# Editing a nanobody against a Halothiobacillus YqcC-like protein

The starting design is a 121-residue nanobody that sits across helices and loops of its target, a YqcC-like domain-containing protein from an unclassified Halothiobacillus. All structures and binding outcomes here are computed from a model of the interface, not measured.

Target sequence: MGGAIMASKTPSASELFSLLDEIAHILREIGLNTERPTDAAMASTAPFCFDTLAFHAWLEWVFLPRMQQTIEQERNLAAPCNIAPLAEYQFATYAEPTHHLLALLTELDTQINAYFHLPMENQK

Starting design: EVQLVESGGGLVQPGGSLRLSCAASGRTDSIFDMGWFRQAPGKGRELVASIYWGSGSTYYPDSVEGRFTISRDNAKRMVYLQMNSLRAEDTAVYYCAALAMYSEFNYNLYWGQGTQVTVSS

Computed backbone of the complex, before any changes:
């Protein structure tokens, strides 16, 4: 029941990994999975590697693995997770049916921030 | 943190031209991409142009390709949309949008209040 106002809901790491796996699955299901990019492309310092990777390739090969690693290693986040606005903007040009993927990324922002006890970002 | 103000909308005849402006203010140093969206009554917002702040690379959907041109003035933090050969189906509220990065996992999308463009004889 995403979008509920139950402020005390804190997910487990296992629940977060399941959500990350579901995002990867939807990318494949709608045909947005890719072959692995070169190490140089993934090492770009531009925001979300926009100069070397398509947004969906960045999601698959950079964002998802780094988030999983962050959770596994219990690293601190420098700021709350807020990836859904980037996805909303980038998916505006996609012909593929990305509405479910955007919903999952929105849920991920909420769940990651709850897990790390971070405030939700301003969504407007 | 970031405020966007559009201007330049109005009433124009089919085949006419308009130039929209968007001024960005506030904490604009984190903006890396800006664009124009439009929304006709009862419809969702659609992207009509975008420009990467650093490279100047642009994107247009087929519906406006060749008719609309996005440009920027980095020093003034301004983005422009030149709209030529306007058609009735271009009638919509046009919104400026800006995408900012604050960390590798933290991005924000800002919207202006919108400016009305009406193409009618």
């Amino acid at each position: 029941m995403g979008g509920a106002i139950m402020a005390s809901k804190t997910p487990s790491a296992s629940e977060l990994f399941s959500l990350l796996d579901e995002i990867a699955h939807i990318l494949r299901e709608i045909g947005l999975n890719t072959e692995r990019p070169t190490d140089a492309a993934m090492a770009s310092t531009a925001p979300f590697c926009f100069d070397t990777l398509a947004f969906h390739a960045w999601l698959e090969w950079v964002f998802l693995p780094r988030m999983q690693q962050t959770i596994e290693q219990e690293r601190n986040l420098a700021a709350p997770c807020n990836i859904a606005p980037l996805a909303e903007y980038q998916f505006a040009t996609y012909a593929e049916p990305t509405h479910h993927l955007l919903a999952l990324l929105t849920e991920l922002d909420t769940q990651i921030n709850a897990y790390f006890h971070l405030p939700m970002e301003n969504q407007k | 943190e970031v405020q966007l103000v559009e201007s330049g909308g109005g009433l124009v005849q089919p085949g006419g031209s308009l130039r929209l402006s968007c001024a960005a203010s506030g904490r604009t140093d984190s903006i890396f991409d800006m664009g124009w969206f439009r929304q006709a009554p009862g419809k969702g917002r659609e992207l009509v142009a975008s420009i990467y702040w650093g490279s100047g690379s642009t994107y247009y959907p087929d519906s406006v390709e060749g008719r609309f041109t996005i440009s920027r003035d980095n020093a003034k933090r301004m983005v422009y949309l030149q709209m030529n050969s306007l058609r009735a189906e271009d009638t919509a509220v046009y919104y400026c949008a800006a995408l900012a990065m604050y960390s590798e996992f933290n991005y924000n999308l800002y919207w202006g209040q919108g400016t009305q463009v009406t193409v009618s004889s």

Numbering runs sequentially along each chain, without an antibody scheme. The binder's third loop, CDR3, supplies most of the interface. Its Phe105 lies among target Phe63, Arg66, Met67, Leu77 and Cys81, its Tyr107 meets target Phe48, Ile83 and Leu86, and the backbones of both pair with target Asn82. Binder Asp33, Gly35, Phe37, Leu99 and Leu109 surround target Tyr89, on a helix, while binder Phe32, Tyr52 and Met101 cover the target loop bearing Pro47, Phe48 and Phe50.

Each step edits the template, meaning the best design so far.

## Step 1

With p.Leu99Phe in CDR3, the design is predicted to bind more weakly, so the template stays. Phenylalanine touches target Leu86 and Tyr89 as leucine does, but binder Asp33 and Gly35 lose their hydrogen bonds to target Tyr89. The larger ring may crowd this site.

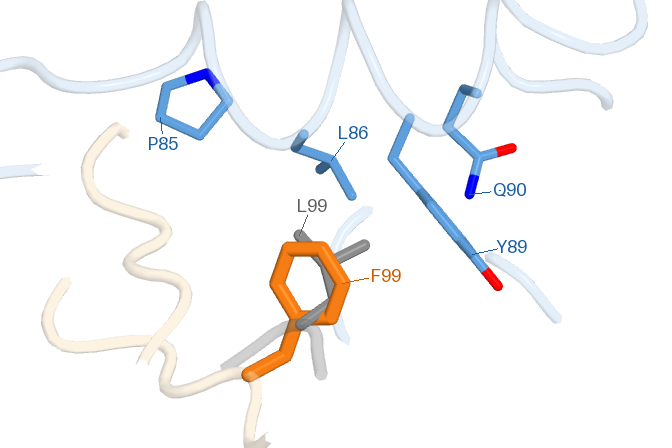
The p.Leu99Phe edit, old side chain gray and new orange, with target Pro85, Leu86, Tyr89 and Gln90 in blue. Each close-up shows one of several predicted models, with close polar atoms joined by dashes; the text counts only contacts that most of the models share.

## Step 2

The CDR2 and CDR3 variant p.Tyr52Trp + p.Tyr59Pro + p.Asn106Tyr + p.Leu109Phe is predicted to bind far more weakly and is dropped. Binder Trp52 still meets target Phe50, but the proline leaves target Thr93. Binder Tyr106 lacks the asparagine's hydrogen bonds to target Pro80 and Glu121, and binder Phe109 keeps target Tyr89 while losing Pro85 and Glu88. The whole binder also shifts, and no single edit can be blamed.

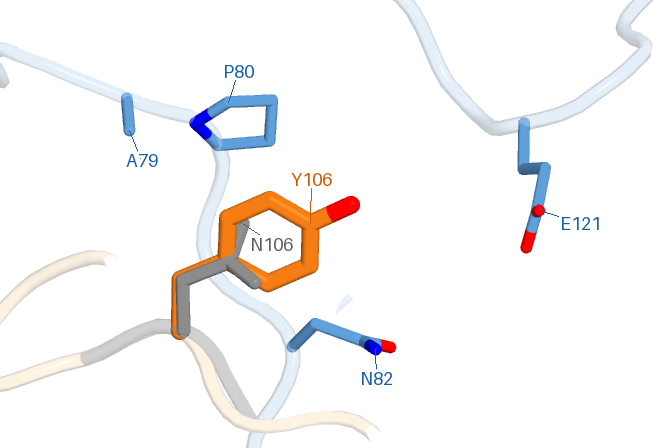
The p.Asn106Tyr edit with target Ala79, Pro80, Asn82 and Glu121.

## Step 3

After p.Met34Ser + p.Tyr59Ser + p.Leu99Arg + p.Leu109Arg, spanning all three loops, the design is predicted to bind much more weakly and is set aside. The leucines cover the target helix from Pro85 to Tyr89, whereas the arginines only graze target Tyr89 and Lys124. Binder Ser59 also loses target Thr93. Charged side chains probably suit this largely nonpolar face poorly, though their effect is not isolated.

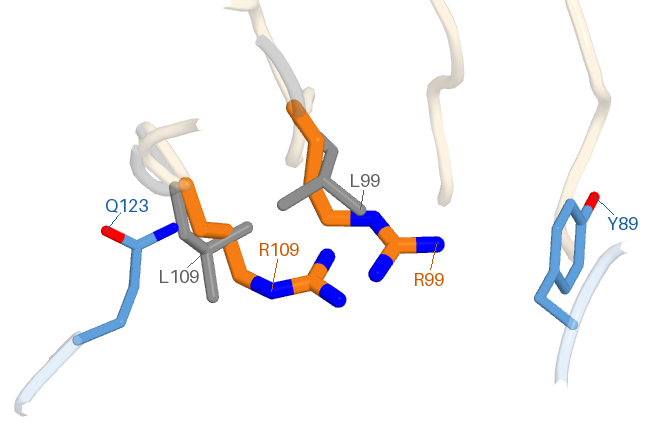
The p.Leu99Arg + p.Leu109Arg edits with target Tyr89 and Gln123, the old binder overlaid on the new pose.

## Step 4

The combination p.Phe32Pro + p.Gly35Asn + p.Tyr52Arg + p.Tyr107Arg is predicted to bind far more weakly, leaving the template unchanged. The variant cannot be placed reliably, so its contacts are unknown. The edits remove the aromatic rings facing target Pro47, Phe48 and Phe50 and add a side chain beside target Tyr89, any of which could contribute.

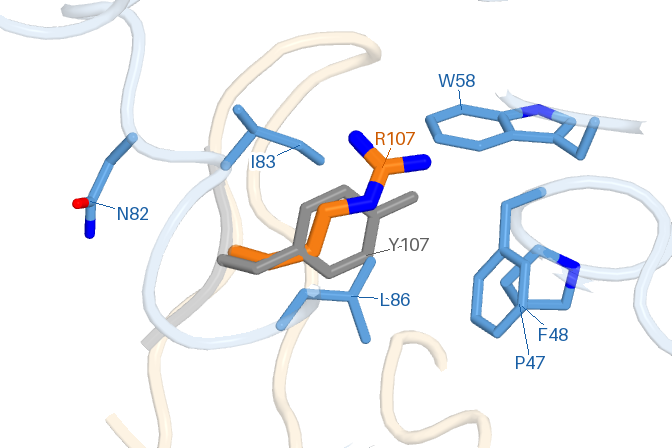
The p.Tyr107Arg edit with target Phe48, Trp58, Asn82, Ile83 and Leu86.

## Step 5

Carrying p.Tyr107Gln alone, the nanobody is predicted to bind far more weakly, and the edit is discarded. The tyrosine rests against target Phe48, Ile83 and Leu86 and hydrogen-bonds to the Phe48 backbone; with glutamine, no dependable binding mode emerges. A flexible amide can form hydrogen bonds but presumably cannot replace the ring's broad nonpolar surface.

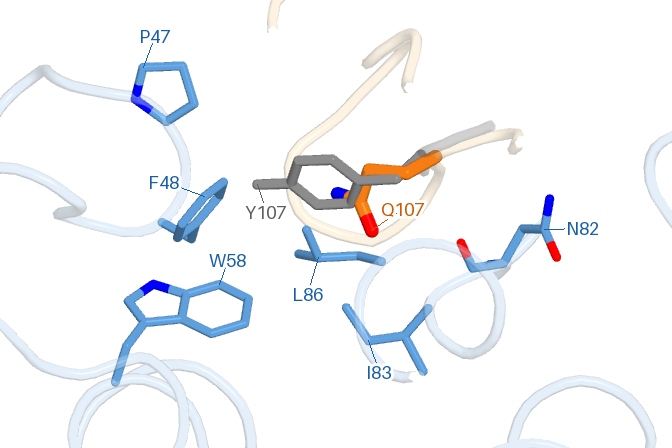
The p.Tyr107Gln edit with target Phe48, Trp58, Asn82, Ile83 and Leu86.

## Step 6

The CDR3 variant p.Leu99Tyr + p.Glu104Ile + p.Phe105Leu + p.Leu109Ile is predicted to bind much more weakly and is not kept. Its placement is too uncertain to read contacts from. Isoleucine cannot reproduce the salt bridge from binder Glu104 to target Arg66, and the other edits reshape hydrophobic contacts at the same time, so the cause is unresolved.

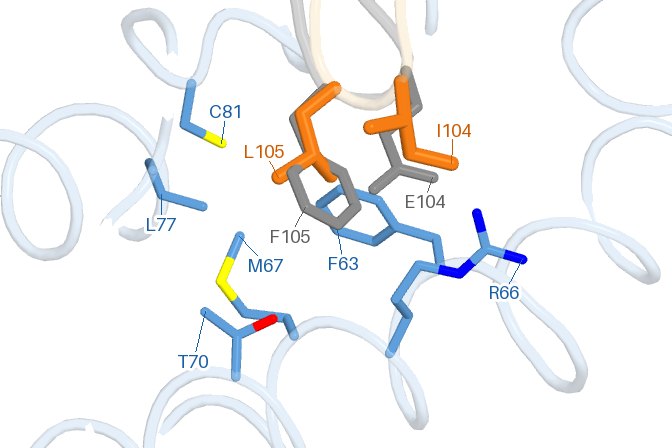
The p.Glu104Ile + p.Phe105Leu edits with target Phe63, Arg66, Met67 and Leu77.

## Step 7

With p.Asp33Asn + p.Ser55Asp + p.Tyr107Phe + p.Asn108His, the design is predicted to bind more tightly and becomes the template. Binder Phe107 loses target Phe48 but retains Ile83, Leu86 and the backbone bonds to Asn82, suggesting that the tyrosine hydroxyl is dispensable. Binder position 108 trades a hydrogen bond to target Asn82 for bonding and packing with Glu121, and binder Tyr110 gains target Lys124.

In CDR1, Asn33 holds target Tyr89 as the aspartate does, while Asp55 in CDR2 only brushes target Phe50. New contact with the target's C-terminal tail may help, but the gain belongs to the edits jointly.

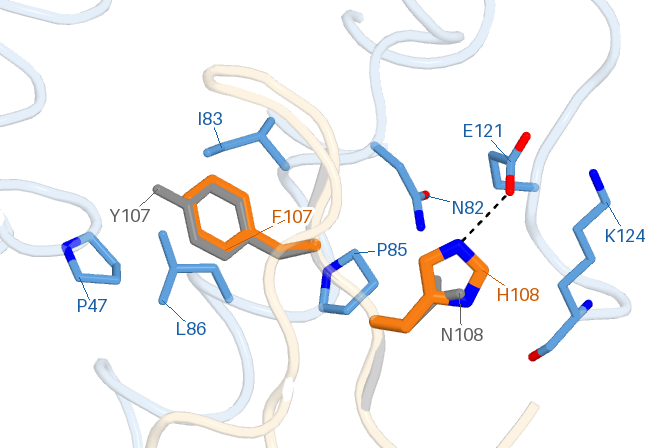
The p.Tyr107Phe + p.Asn108His edits with target Asn82, Ile83, Leu86, Glu121 and Lys124.

## Step 8

The set p.Phe32Arg + p.Asn33Phe + p.Leu99Ile + p.Phe107Leu gives a design that is predicted to bind far more weakly, so the template stands. Binder Leu107 preserves the phenylalanine's contacts. However, binder Phe33 and Ile99 both let go of target Tyr89, and binder Arg32 keeps target Pro47 but not Phe48. Uncovering these target aromatics is a plausible cost.

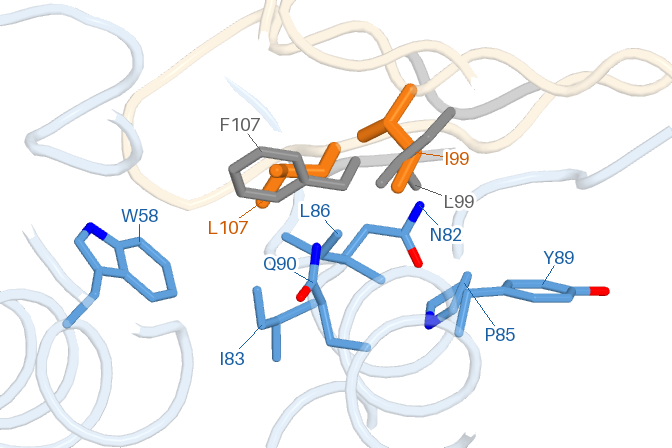
The p.Leu99Ile + p.Phe107Leu edits with target Asn82, Ile83, Leu86 and Tyr89.

## Step 9

The CDR1 variant p.Gly35Lys is predicted to bind far more weakly and is dropped. Lysine lies against target Tyr89, but the glycine's backbone hydrogen bond to that residue disappears, as do the contacts of binder Asn33. New packing around target Phe50 does not compensate. There is probably too little room here for a long, charged side chain.

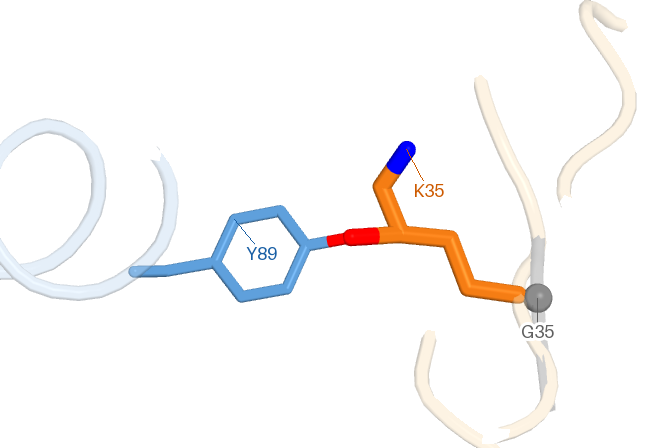
The p.Gly35Lys edit with target Tyr89, the old binder overlaid on the new pose.

## Step 10

With p.Phe32Met in CDR1, the nanobody is predicted to bind more tightly, and the edit enters the template. Methionine covers the same target Pro47 and Phe48, so the differences lie elsewhere. Binder Ser50 replaces Asn33 as a hydrogen-bond partner of target Tyr89, binder Phe107 reaches target Phe48, and binder Phe105 exchanges target Leu77 and Cys81 for Trp58. A flexible nonpolar side chain may let the neighbouring loops settle more favourably.

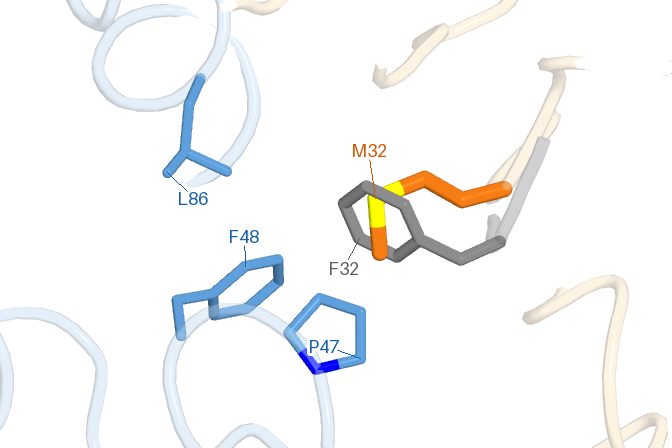
The p.Phe32Met edit with target Pro47, Phe48 and Leu86.

## Step 11

The single CDR3 edit p.Phe105Leu yields a design that is predicted to bind much more weakly and is set aside. Leucine still touches target Phe63, Arg66 and Met67 and adds Leu77, but loses Trp58 and the backbone pairing with Asn82. Hydrogen bonds from binder Ser50 and Asn106 also go. In this template, the ring appears to help hold CDR3 in place.

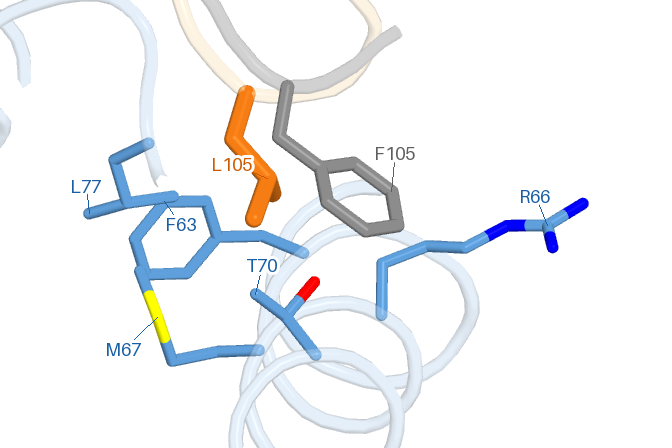
The p.Phe105Leu edit with target Phe63, Arg66, Met67 and Leu77, the old binder overlaid on the new pose.

## Step 12

The variant p.Tyr52Arg + p.Trp53Ile + p.Phe105Leu + p.His108Phe is predicted to bind more tightly and becomes the template. Here binder Leu105 meets target Trp58, Phe63 and Ile83 and keeps the backbone pairing with Asn82. Binder Phe108 gives up the histidine's hydrogen bond but lies against target Glu121 and Asn122. In CDR2, Ile53 makes no lasting contact, and Arg52 stays on target Phe50, now joined by binder Met32.

Since the same leucine is costly alone, its companions apparently let it sit differently or offset its cost. Which of them does so is unknown.

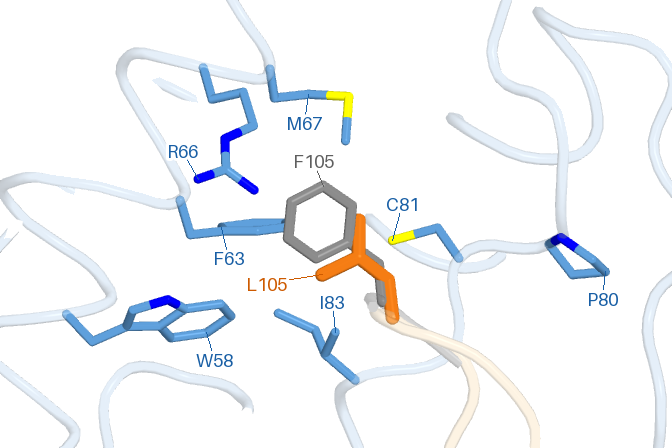
The p.Phe105Leu edit with target Trp58, Phe63, Arg66, Met67 and Ile83.

## Step 13

After the reversal p.Leu105Phe, the design is predicted to bind about as tightly as the template, which keeps leucine. The ring swaps target Ile83 for Arg66 and Met67 while preserving Trp58, Phe63 and the Asn82 pairing. This suggests that the previous gain comes from the edits accompanying the leucine.

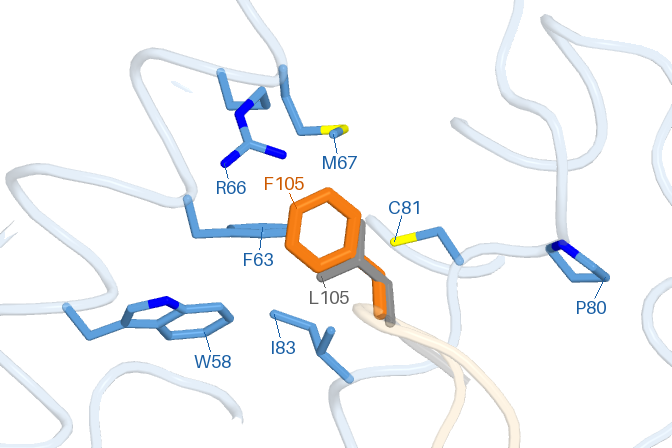
The p.Leu105Phe edit with target Trp58, Phe63, Arg66, Met67 and Ile83.

## Step 14

The CDR3 combination p.Tyr102Leu + p.Leu105Phe + p.Phe108Asn + p.Tyr110Arg is predicted to bind far more weakly and is discarded. Binder Asn108 abandons target Glu121 and Asn122, and binder Leu102 loses a faint contact with target Gln123. Binder Met32 and Phe107 also come off target Phe48. Because p.Leu105Phe alone is neutral, the loss probably involves the other edits, which all remove aromatics near the target's tail.

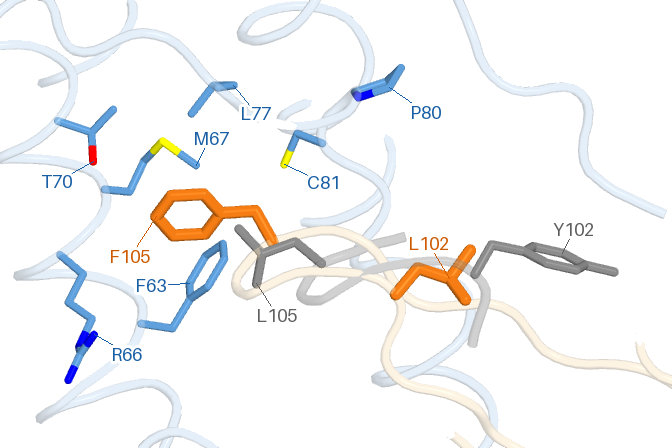
The p.Tyr102Leu + p.Leu105Phe edits with target Phe63, Arg66, Met67, Leu77 and Cys81.

## Step 15

With p.Leu105Trp, predicted binding is essentially unchanged, and the template stays. Tryptophan keeps the leucine's contacts, including the backbone bond to target Asn82, and adds target Arg66, Met67 and Leu77. The pocket seems to accommodate the extra bulk without rewarding it.

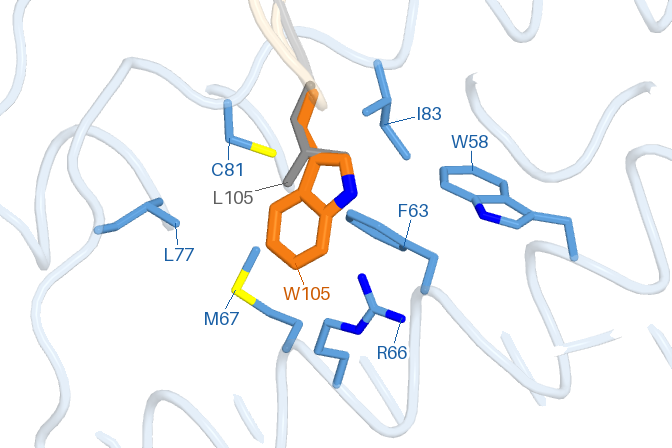
The p.Leu105Trp edit with target Trp58, Phe63, Arg66, Met67, Leu77 and Ile83.

## Step 16

The variant p.Asn33Thr + p.Asn106Thr + p.Phe107Tyr + p.Leu109Ser is predicted to bind much more weakly and is not kept. Binder Ser109 only skims the helix that leucine covers, binder Thr33 hardly reaches target Tyr89, and binder Met34 and Ser50 lose their hydrogen bonds to it. Binder Thr106 switches from target Glu121 to Pro80, and binder Tyr107 loses target Phe48. The loosened hold on target Tyr89 is a likely contributor.

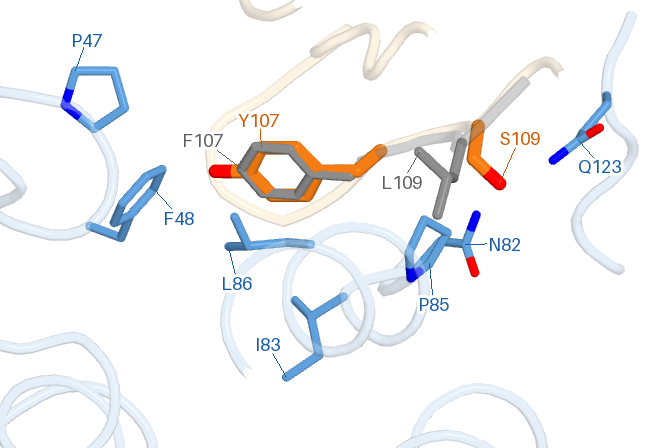
The p.Phe107Tyr + p.Leu109Ser edits with target Phe48, Asn82, Ile83, Pro85 and Leu86.

## Step 17

Given p.Met32Tyr + p.Arg52Ser + p.Glu104Ser + p.Asn106Ser, the nanobody is predicted to bind far more weakly, so the template stands. No trustworthy placement is found. The short serines probably forfeit packing on target Phe50 and cannot form the salt bridge to target Arg66, but the individual effects cannot be separated.

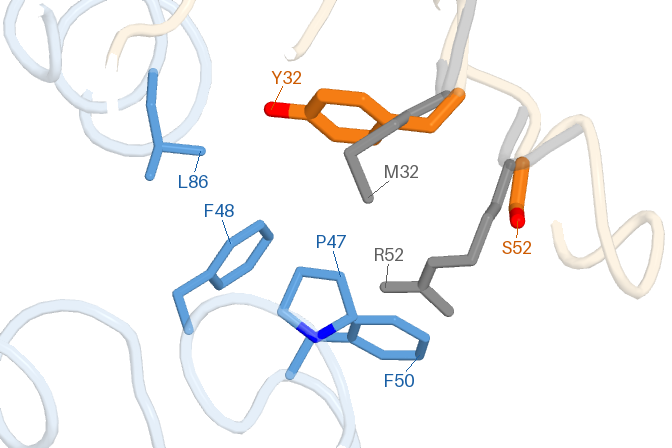
The p.Met32Tyr + p.Arg52Ser edits with target Pro47, Phe48, Phe50 and Leu86, the variant overlaid on the earlier pose.

## Step 18

The CDR3 variant p.Asn106Val is predicted to bind about equally well, and the template keeps asparagine. Valine replaces the hydrogen bond to target Glu121 with packing on Pro80, while binder Phe108 moves from target Glu121 to Met120. The hydrogen bond appears to be replaceable.

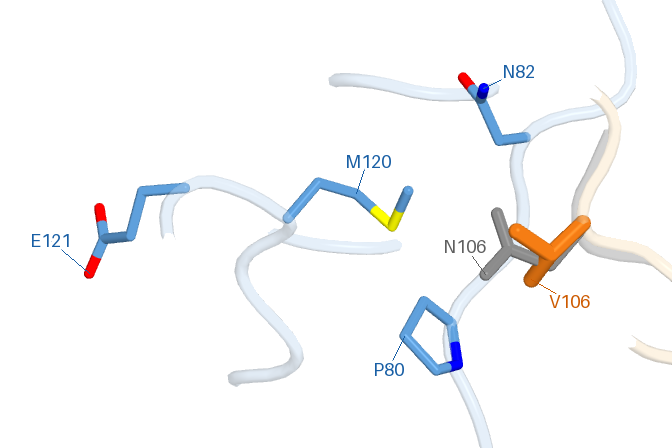
The p.Asn106Val edit with target Pro80, Asn82, Met120 and Glu121.

## The final design

The best design is the template from step 12, which is predicted to bind far more tightly than the start, with a confidently modelled interface. It carries p.Phe32Met + p.Asp33Asn + p.Tyr52Arg + p.Trp53Ile + p.Ser55Asp + p.Phe105Leu + p.Tyr107Phe + p.Asn108Phe.

Final sequence: EVQLVESGGGLVQPGGSLRLSCAASGRTDSIMNMGWFRQAPGKGRELVASIRIGDGSTYYPDSVEGRFTISRDNAKRMVYLQMNSLRAEDTAVYYCAALAMYSELNFFLYWGQGTQVTVSS

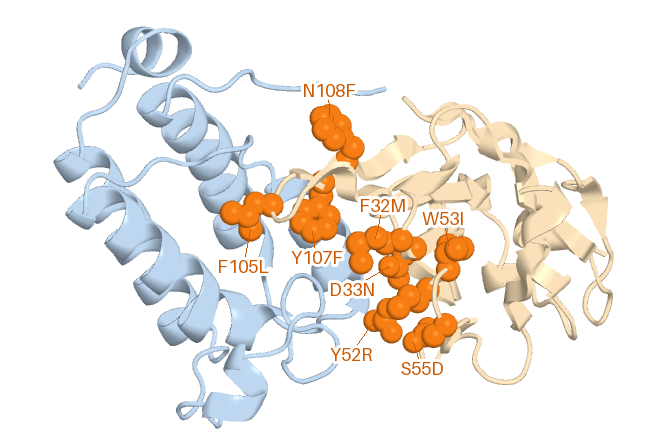
The final complex, target pale blue and binder pale orange, with side chains that differ from the start as orange spheres.

## What this target wants from a binder

The predictions favor a CDR3 whose backbone pairs with target Asn82, with hydrophobic side chains at binder positions 105 and 107. An aromatic ring suits 107, with or without a hydroxyl. Leucine, phenylalanine and tryptophan serve similarly at 105 in the final template, but leucine is costly in an earlier one, where it loses the backbone pairing.

They also favor enclosing target Tyr89 with binder Leu99, Leu109 and framework Phe37, with glycine at binder position 35 and a hydrogen-bond partner nearby. Methionine is preferred to phenylalanine at binder position 32, against target Pro47 and Phe48. A ring at binder position 108, facing the target's tail, and the salt bridge from binder Glu104 to target Arg66 accompany the better designs, although neither is tested alone. Binder position 106 accepts asparagine or valine.

The clearest things to avoid in the binder are glutamine at 107, lysine at 35 and phenylalanine at 99. On the less direct evidence of combined edits, the predictions also disfavor charged or small polar replacements for the leucines covering the target's Tyr89 helix.